# Substitutions in a minibinder against 2-nitropropane dioxygenase

The target is 2-nitropropane dioxygenase from Mesangiospermae.

Target sequence: MGWRGILGFDYGIVQAPLGADISGPELVAAVANSGAIGLLRAPDWESPEYLRELIRKTRTLTDKPFGIGVVLAFPHEENLNVILDEKVALLQVYWGVFPKELVLQAHAAGVKVVHQVS

Starting binder sequence: SKNYDFVATTKVPLPDDGPLYLGTLEFEDKKKGLYVQANILFARDKQELRVLVVRVKKNKPPLAKLKTFTVPKGETSVTLTVKANDDDIVISVN

Predicted structure:
């Protein structure tokens, strides 16, 4: 319930988080093309070049906005830099601390942030 | 003709404790290599239920469908039925 207004999508619907083996470019594009927000799953380890490839592939399959989910309990700094650099519409983070400074950086890049607690 | 390899029916509560309700339902059939997720958003001020279903099956293109329903005032739950095959997702609410 806590993301209304944060996403800028009152009554928008977001795909629930799924693992990287399921939530890849084809599923995310199908969700985005249906009018919802798909969530591409970032790799659990630092793989910035591969993540950029996933984003690019997804953009060949849809011209609609989509998001990326990141598990903060694993190393993620380089992957986050790619997400912000590519100006992905939504960043969903879980299982860790996402400091205010990073939220401000994401907002400055036009990236909305959702922090799923627990 | 319509041959569905997935059919699920469930009761979805519509709590009267806020302007929005969100829910996620997951279904898995490991024998078929099939995963289905239904995401539900109910907006009480508009009496609208939005249902996003995704279907993932081994060696098949993934499918997604979003459908919006108007819910009569006073309903405390709805019955959601999801049917799917390799080509389509059918969402119904009564």
């Amino acid at each position: 319930m806590g993301w209304r207004g944060i996403l800028g999508f009152d009554y928008g619907i977001v795909q629930a988080p799924l693992g990287a083996d399921i939530s890849g470019p084809e599923l995310v594009a199908a969700v985005a093309n249906s009018g919802a927000i798909g969530l591409l799953r970032a790799p659990d380890w630092e793989s910035p070049e591969y993540l950029r490839e996933l984003i690019r592939k997804t953009r060949t399959l849809t011209d609609k906005p989509f998001g990326i989910g990141v598990v903060l309990a694993f190393p993620h700094e380089e992957n986050l830099n790619v997400i912000l650099d590519e100006k992905v519409a939504l960043l969903q983070v879980y299982w860790g601390v996402f400091p205010k400074e990073l939220v401000l950086q994401a907002h400055a890049a036009g990236v909305k942030v959702v922090h799923q607690v627990s | 003709s319509k041959n569905y390899d997935f059919v699920a029916t469930t009761k979805v509560p519509l709590p009267d404790d806020g302007p929005l309700y969100l829910g996620t339902l997951e279904f898995e059939d490991k024998k078929k290599g099939l995963y289905v997720q239904a995401n539900i958003l109910f907006a009480r001020d508009k009496q609208e239920l939005r249902v996003l279903v995704v279907r993932v099956k081994k060696n098949k293109p993934p499918l997604a469908k979003l459908k919006t329903f108007t819910v009569p005032k006073g309903e405390t739950s709805v019955t959601l039925t999801v049917k799917a095959n390799d080509d389509d997702i059918v969402i119904s609410v009564n």

Every structure and binding effect described here is predicted by computation, not measured.

## Across the binder's strands and loops

What impact do L22K and Y35F together have on binding strength?

Predicted binding strength increases. Binder K22 rests against target W3, whereas the leucine had no stable partner, and binder L20 loses target R4. Binder F35 packs against target L18 as the tyrosine did, so that nonpolar contact appears not to need the hydroxyl. Either substitution could be responsible, and both enter the parent sequence, the best design so far, against which each new variant is compared.

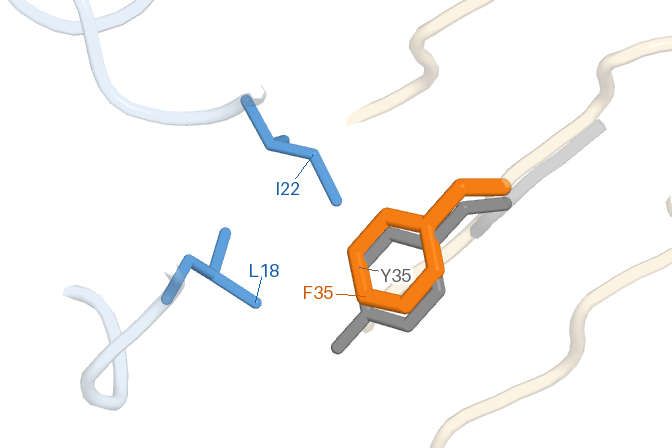
Y35F near target L18 and I22, with the old side chain gray, the new one orange and target residues blue. Each close-up shows one of several predicted models, with close polar atoms joined by dashes; the text follows the consensus of the predictions, so the two can differ.

Is K46G likely to be harmful to binding?

No, it is likely neutral. Glycine gives up the contact between this binder loop and target Y11, while binder R50 gains one with target W3. The lysine's contact may be dispensable or compensated. The parent sequence stays as it is.

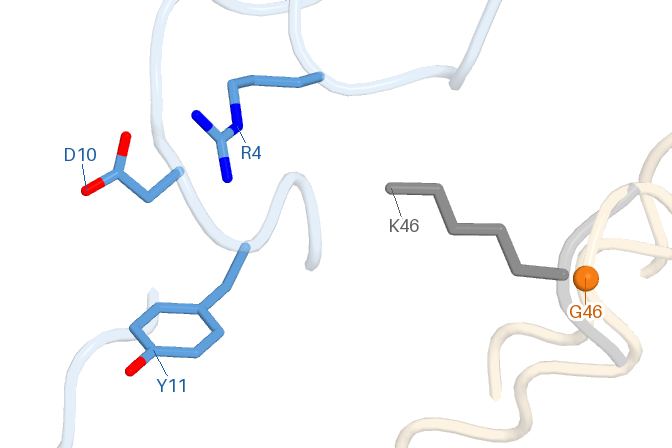
K46G with target R4, D10 and Y11.

What happens to binding when the binder carries E26K and P62M?

Binding probably deteriorates, so neither is kept. Binder M62 lies against target E26 and L27, just as the loop's proline did. Binder K26 loses the glutamate's faint contact with target L18, and binder Q37 loses both its packing against target A16 and its hydrogen bond to that residue's backbone. The loss at A16 is a plausible cause.

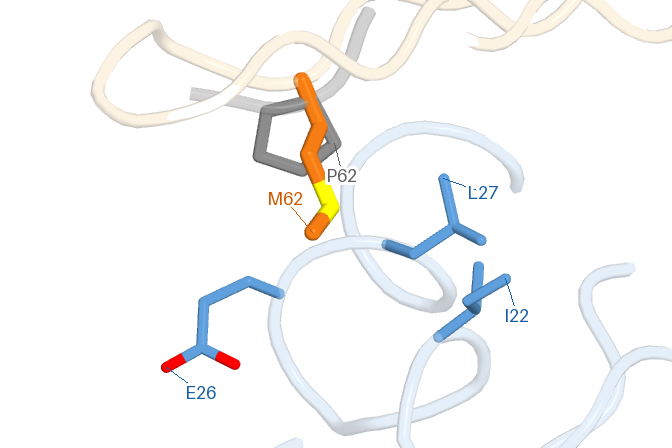
P62M beside target I22, E26 and L27.

How does predicted affinity change with L66F?

It holds about steady. On the binder's fifth strand, the leucine touches target I13, S34, G35 and A36. The larger phenylalanine keeps these and adds target G12, which binder R50 also reaches. Extra bulk seems to earn nothing here, and the leucine stays for the next variant.

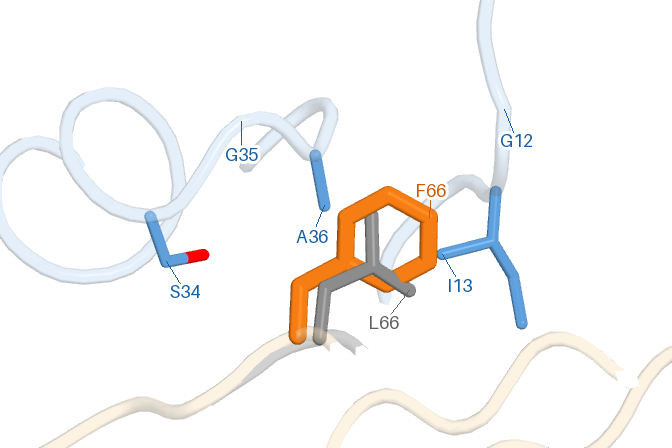
L66F among target G12, I13, S34, G35 and A36.

## Around target W3 and the helical patch

How does L25T affect binding strength?

Predicted binding strength increases, and T25 joins the parent sequence. The leucine, on the binder's second strand, had no lasting target contact, but threonine packs against target W3. The binder shifts so that its V12 and P13 also meet W3, and its K11 backbone forms a hydrogen bond with that residue. The smaller side chain may let the broad tryptophan ring settle among several neighbors.

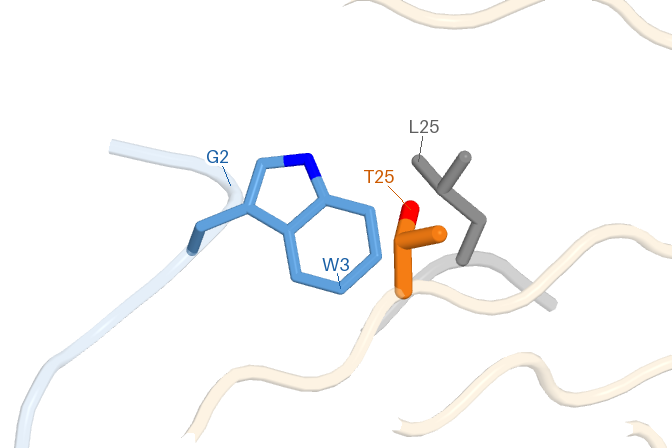
L25T next to target G2 and W3.

Are A43D and L66A together likely to harm binding?

No, they are likely beneficial, and both are carried forward. Binder position 43 has no stable target contact as alanine or aspartate. Binder A66 keeps target S34 but gives up the leucine's contacts with I13, G35 and A36. The contacts do not explain the gain, and neither substitution can be credited alone.

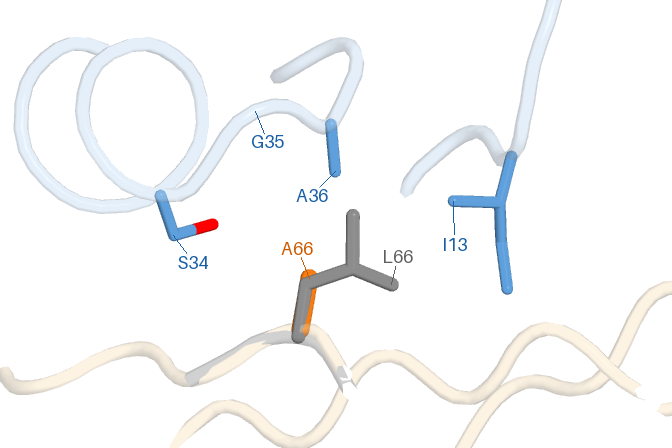
L66A with target I13, S34, G35 and A36.

What becomes of binding with F35L and A64V?

Binding probably deteriorates sharply, and the pair is dropped. Binder L35 still meets target L18, and binder V64 still meets A30 and V31 on a target helix. However, binder R50 loses target I13 and binder A66 loses target S34. Branched valine may crowd the helix, or leucine may cover L18 less well than a ring does; this variant cannot separate the two.

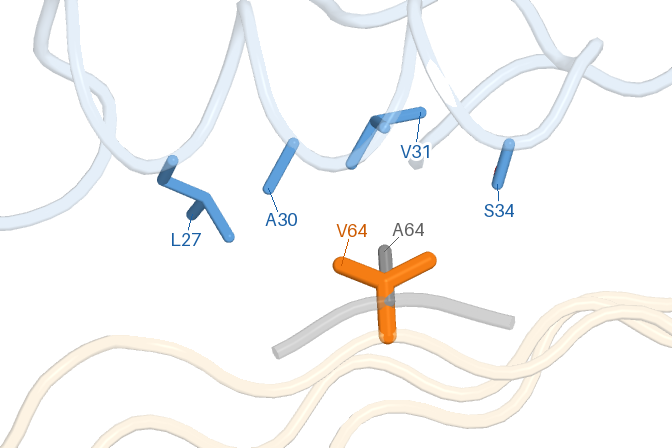
A64V facing target L27, A30, V31 and S34.

## The target loop from I6 to L18

What change in predicted affinity follows from E26K and I40F?

Predicted affinity falls, so the parent sequence stands. Binder K26 loses the glutamate's light contacts with target M1, P17 and L18. Binder I40 packed against target W3, but phenylalanine only grazes target I13. The binder shifts, its T24 and Q37 leave target A16, and the Q37 hydrogen bond goes. Both variants containing E26K lose this bond, which casts suspicion on the charge reversal, although it is never tested alone.

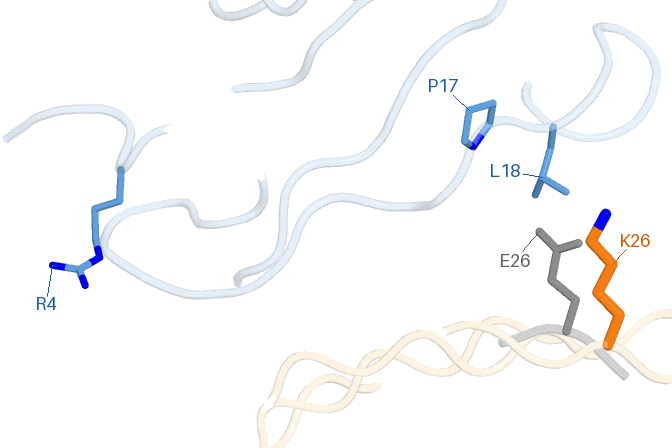
E26K near target R4, P17 and L18.

What does N39S do to binding strength?

Predicted binding strength decreases. On the binder's third strand, asparagine packs against target I13 and hydrogen bonds to the backbone of target A16. Serine only brushes them, and binder R50 also loses I13. Serine is polar too, but is probably too short to make the bond, so asparagine stays.

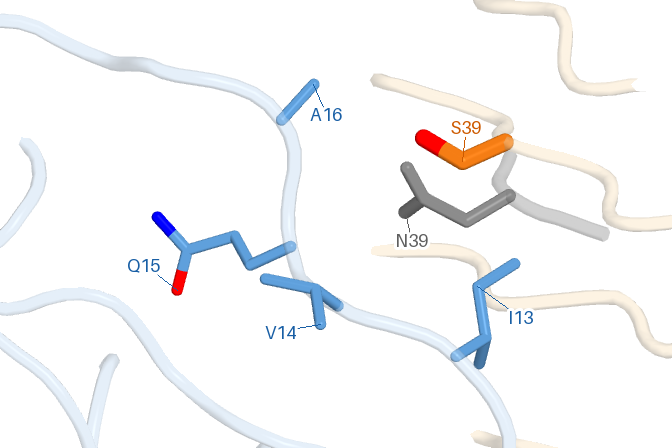
N39S beside target I13, V14, Q15 and A16.

Is K22P likely to hurt binding?

Yes, it is likely harmful and is not kept. In the parent sequence, binder K22 now lightly touches target R4, G5, I6, L7, F9 and V14. Proline packs against I6 alone. It lacks lysine's reach and has no backbone NH, so it may also disturb the binder's second strand.

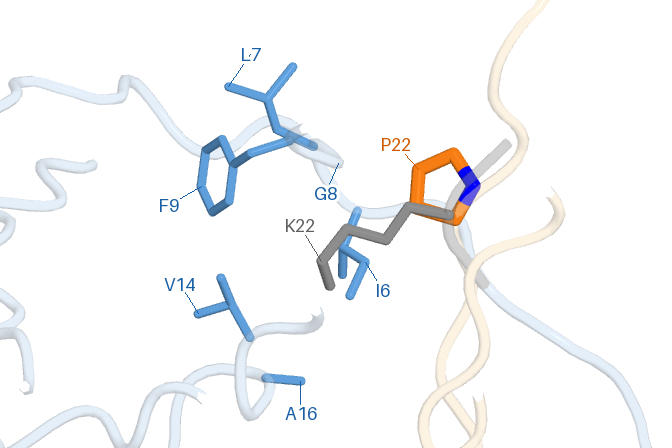
K22P with target I6, L7, G8, F9, V14 and A16.

How does binding respond to K22S and L41W?

Binding probably deteriorates, and both are discarded. Binder S22 holds no steady contact. Binder W41 extends the leucine's packing on target I13 to W3, G12 and V14. The binder shifts and its F35 gains target I22, but its Q37 loses the bond and packing at target A16, and its N39 loses I13. The bulky ring may win its contacts at the expense of more useful ones.

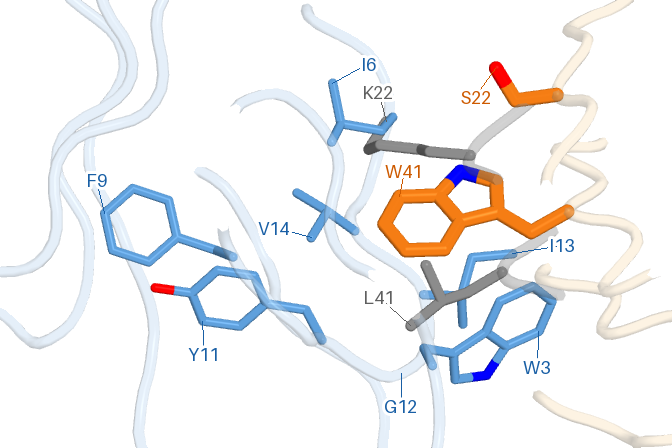
L41W and K22S with target W3, I6, F9, Y11, G12, I13 and V14.

How does predicted affinity change with A38R?

It holds roughly steady, and alanine is retained. Neither side chain at this third-strand position engages the target consistently. The binder shifts and its K22 gains packing against target W3, with no evident benefit. The position seems to tolerate a long, charged residue.

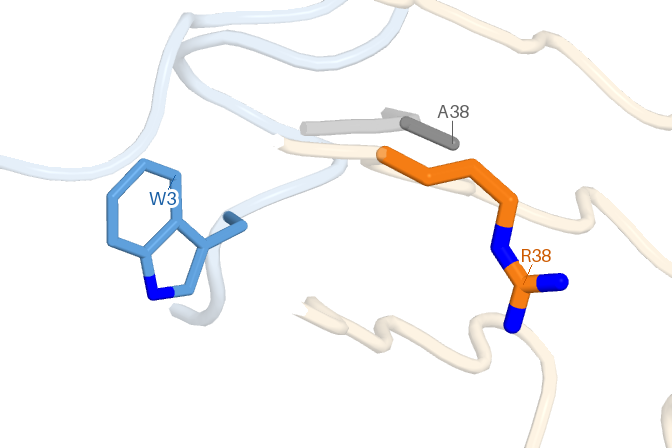
A38R and target W3.

## Near target S34 and I13

What impact do K65V and A66S have on binding strength?

Predicted binding strength is essentially unaffected, and the pair is not adopted. Binder position 65 only skims target S34 as either lysine or valine. Binder S66 replaces alanine's packing against S34 with a hydrogen bond to its backbone. Such a bond may merely replace one to water, which would explain the lack of gain.

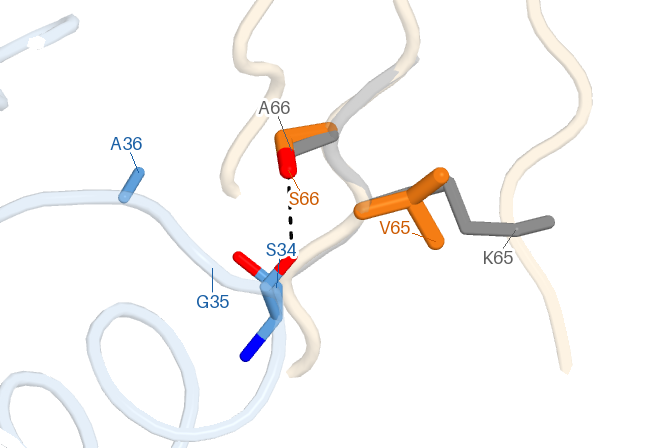
A66S and K65V beside target S34, G35 and A36.

Are F27L and L41R likely to be harmful to binding?

Yes, they are likely very harmful, and neither is kept. Binder L27 loses the phenylalanine's slight contact with target M1. Binder R41 trades leucine's packing against target I13 for glancing contacts with W3, Y11, G12 and I13, and the binder shifts. A charged group probably suits the nonpolar I13 poorly, though F27L may share the blame.

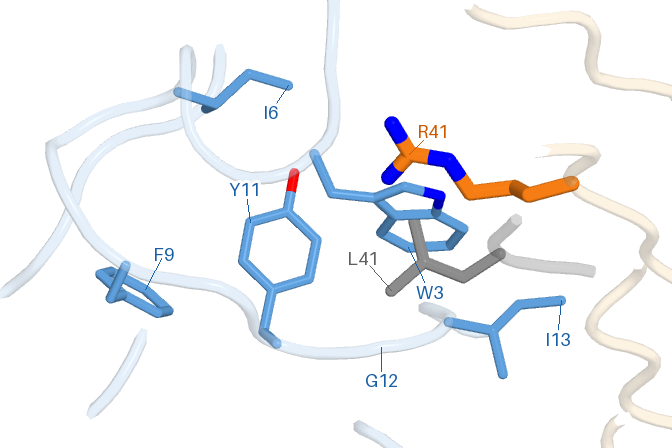
L41R among target W3, I6, F9, Y11, G12 and I13.

What happens to binding with T25A and A66S?

Binding probably deteriorates, leaving the parent sequence unchanged. Binder A25 still touches target W3, and binder S66 both packs against target S34 and bonds to its backbone. Since A66S was tolerated alongside K65V, T25A is the likelier cause. With threonine also favored over leucine, position 25 may need an intermediate size or a hydroxyl.

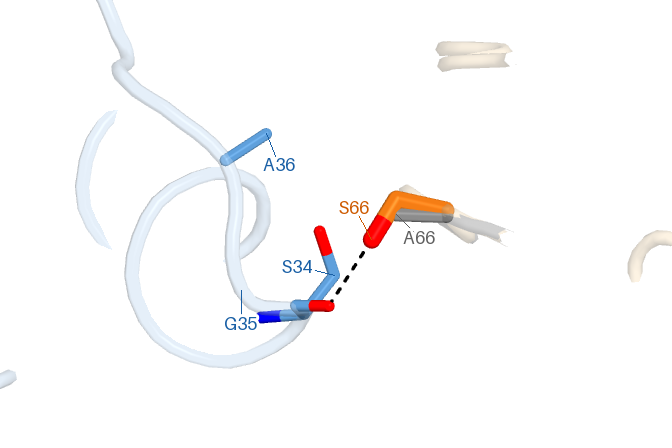
A66S with target S34, G35 and A36.

## The binder's second strand and its partners

What change in predicted affinity results from K22N and F27H?

Predicted affinity falls, and the variant is set aside. Binder N22 loses the lysine's light contacts along the target's N-terminal stretch, and binder H27 loses target M1. The binder shifts, bringing its L41 against target W3. That gain apparently does not offset the losses, whose separate costs are unknown.

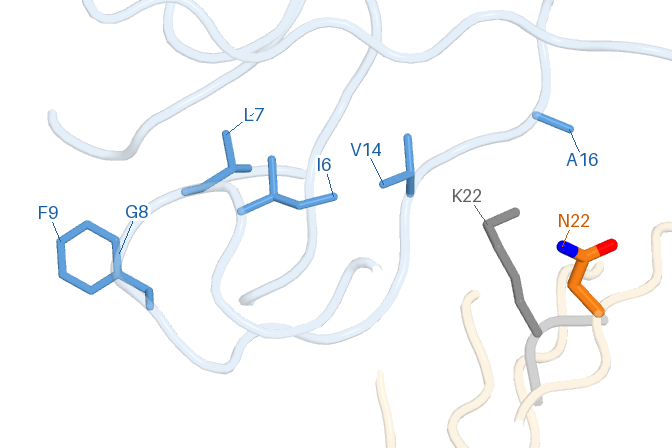
K22N near target I6, L7, G8, F9, V14 and A16.

How do K22M and L52F affect binding strength?

Predicted binding strength decreases greatly, and both are rejected. No reliable bound arrangement emerges, so the new contacts cannot be described. In the parent sequence, binder L52 sits on the fourth strand among target I13, Q15, V31 and A36. Phenylalanine may be too large for that space, but the loss of binder K22 could contribute too.

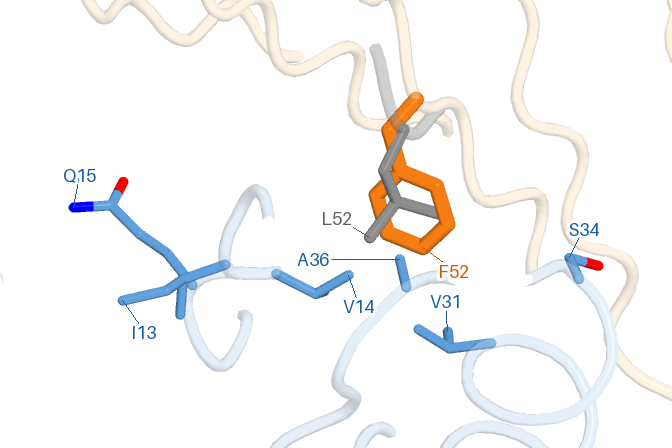
L52F with target I13, V14, Q15, V31, S34 and A36.

Are L20A and K65S likely to harm binding?

Yes, they are likely harmful, so neither is carried forward. Binder L20 packs against target G8 and D10, and alanine holds neither. Binder S65 grazes target S34 as lysine did. The binder shifts and its L41 picks up target W3. Losing the leucine's nonpolar reach is the more apparent explanation, though it is not isolated.

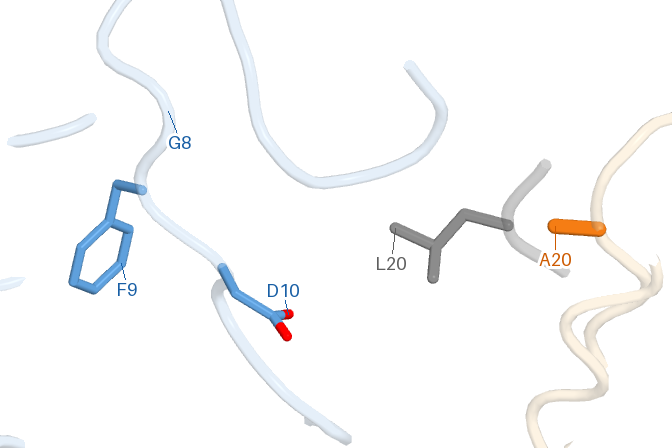
L20A beside target G8, F9 and D10.

What happens to binding when the binder carries K22S and A66K?

Binding probably deteriorates, and the parent sequence is retained. Binder S22 replaces the lysine's scattered contacts with packing against target I6 and hydrogen bonds to its backbone. Binder K66 exchanges target S34 for I13 and G35, bonding to the G35 backbone. These new contacts look favorable and do not explain the decline.

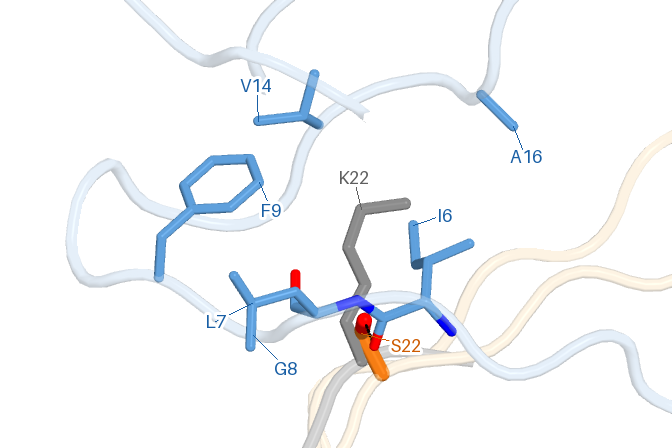
K22S with target I6, L7, G8, F9, V14 and A16.

## What this target wants from a binder

The best design overall carries L22K, L25T, Y35F, A43D and L66A. It is predicted to bind far better than the starting binder, with a confidently modelled interface.

Final binder sequence: SKNYDFVATTKVPLPDDGPLYKGTTEFEDKKKGLFVQANILFDRDKQELRVLVVRVKKNKPPLAKAKTFTVPKGETSVTLTVKANDDDIVISVN

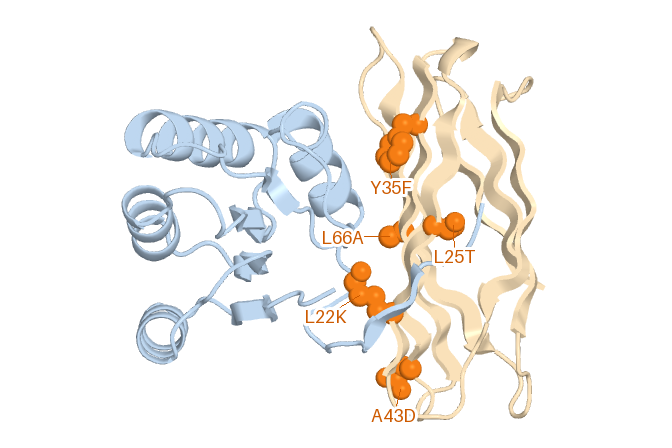
The final complex, with the target pale blue, the binder pale orange and side chains that differ from the start as orange spheres.

The predictions favor a largely nonpolar face with a few well-placed polar groups. Binder Q37 and N39 hydrogen bond to the backbone of target A16, and amides long enough to reach it appear valuable. Target W3 is cradled by binder V12, P13, T25 and I40, with threonine preferred at 25. Target I13 meets the leucines at binder 41 and 52, along with binder R50, which also forms a salt bridge with target D10.

Elsewhere, the favored design places F35 against target L18 and L20 against target G8 and D10. Binder V54, V56, P62 and a small A64 cover the helical patch around target L27, A30 and V31. Lysine at binder 22 and glutamate at 26 seem worth keeping despite their light contacts, since every variant replacing them fares worse, usually alongside another substitution. Binder positions 38, 46 and 66 look more tolerant, and alanine suffices at 66.

The predictions argue against proline at binder 22 and serine at 39. Less certainly, because the evidence comes from paired substitutions, they disfavor added bulk at 40, 41, 52 and 64, and a positive charge at 41. Extra contacts alone do not ensure better predicted binding, particularly when the hydrogen bonds to target A16 are disturbed.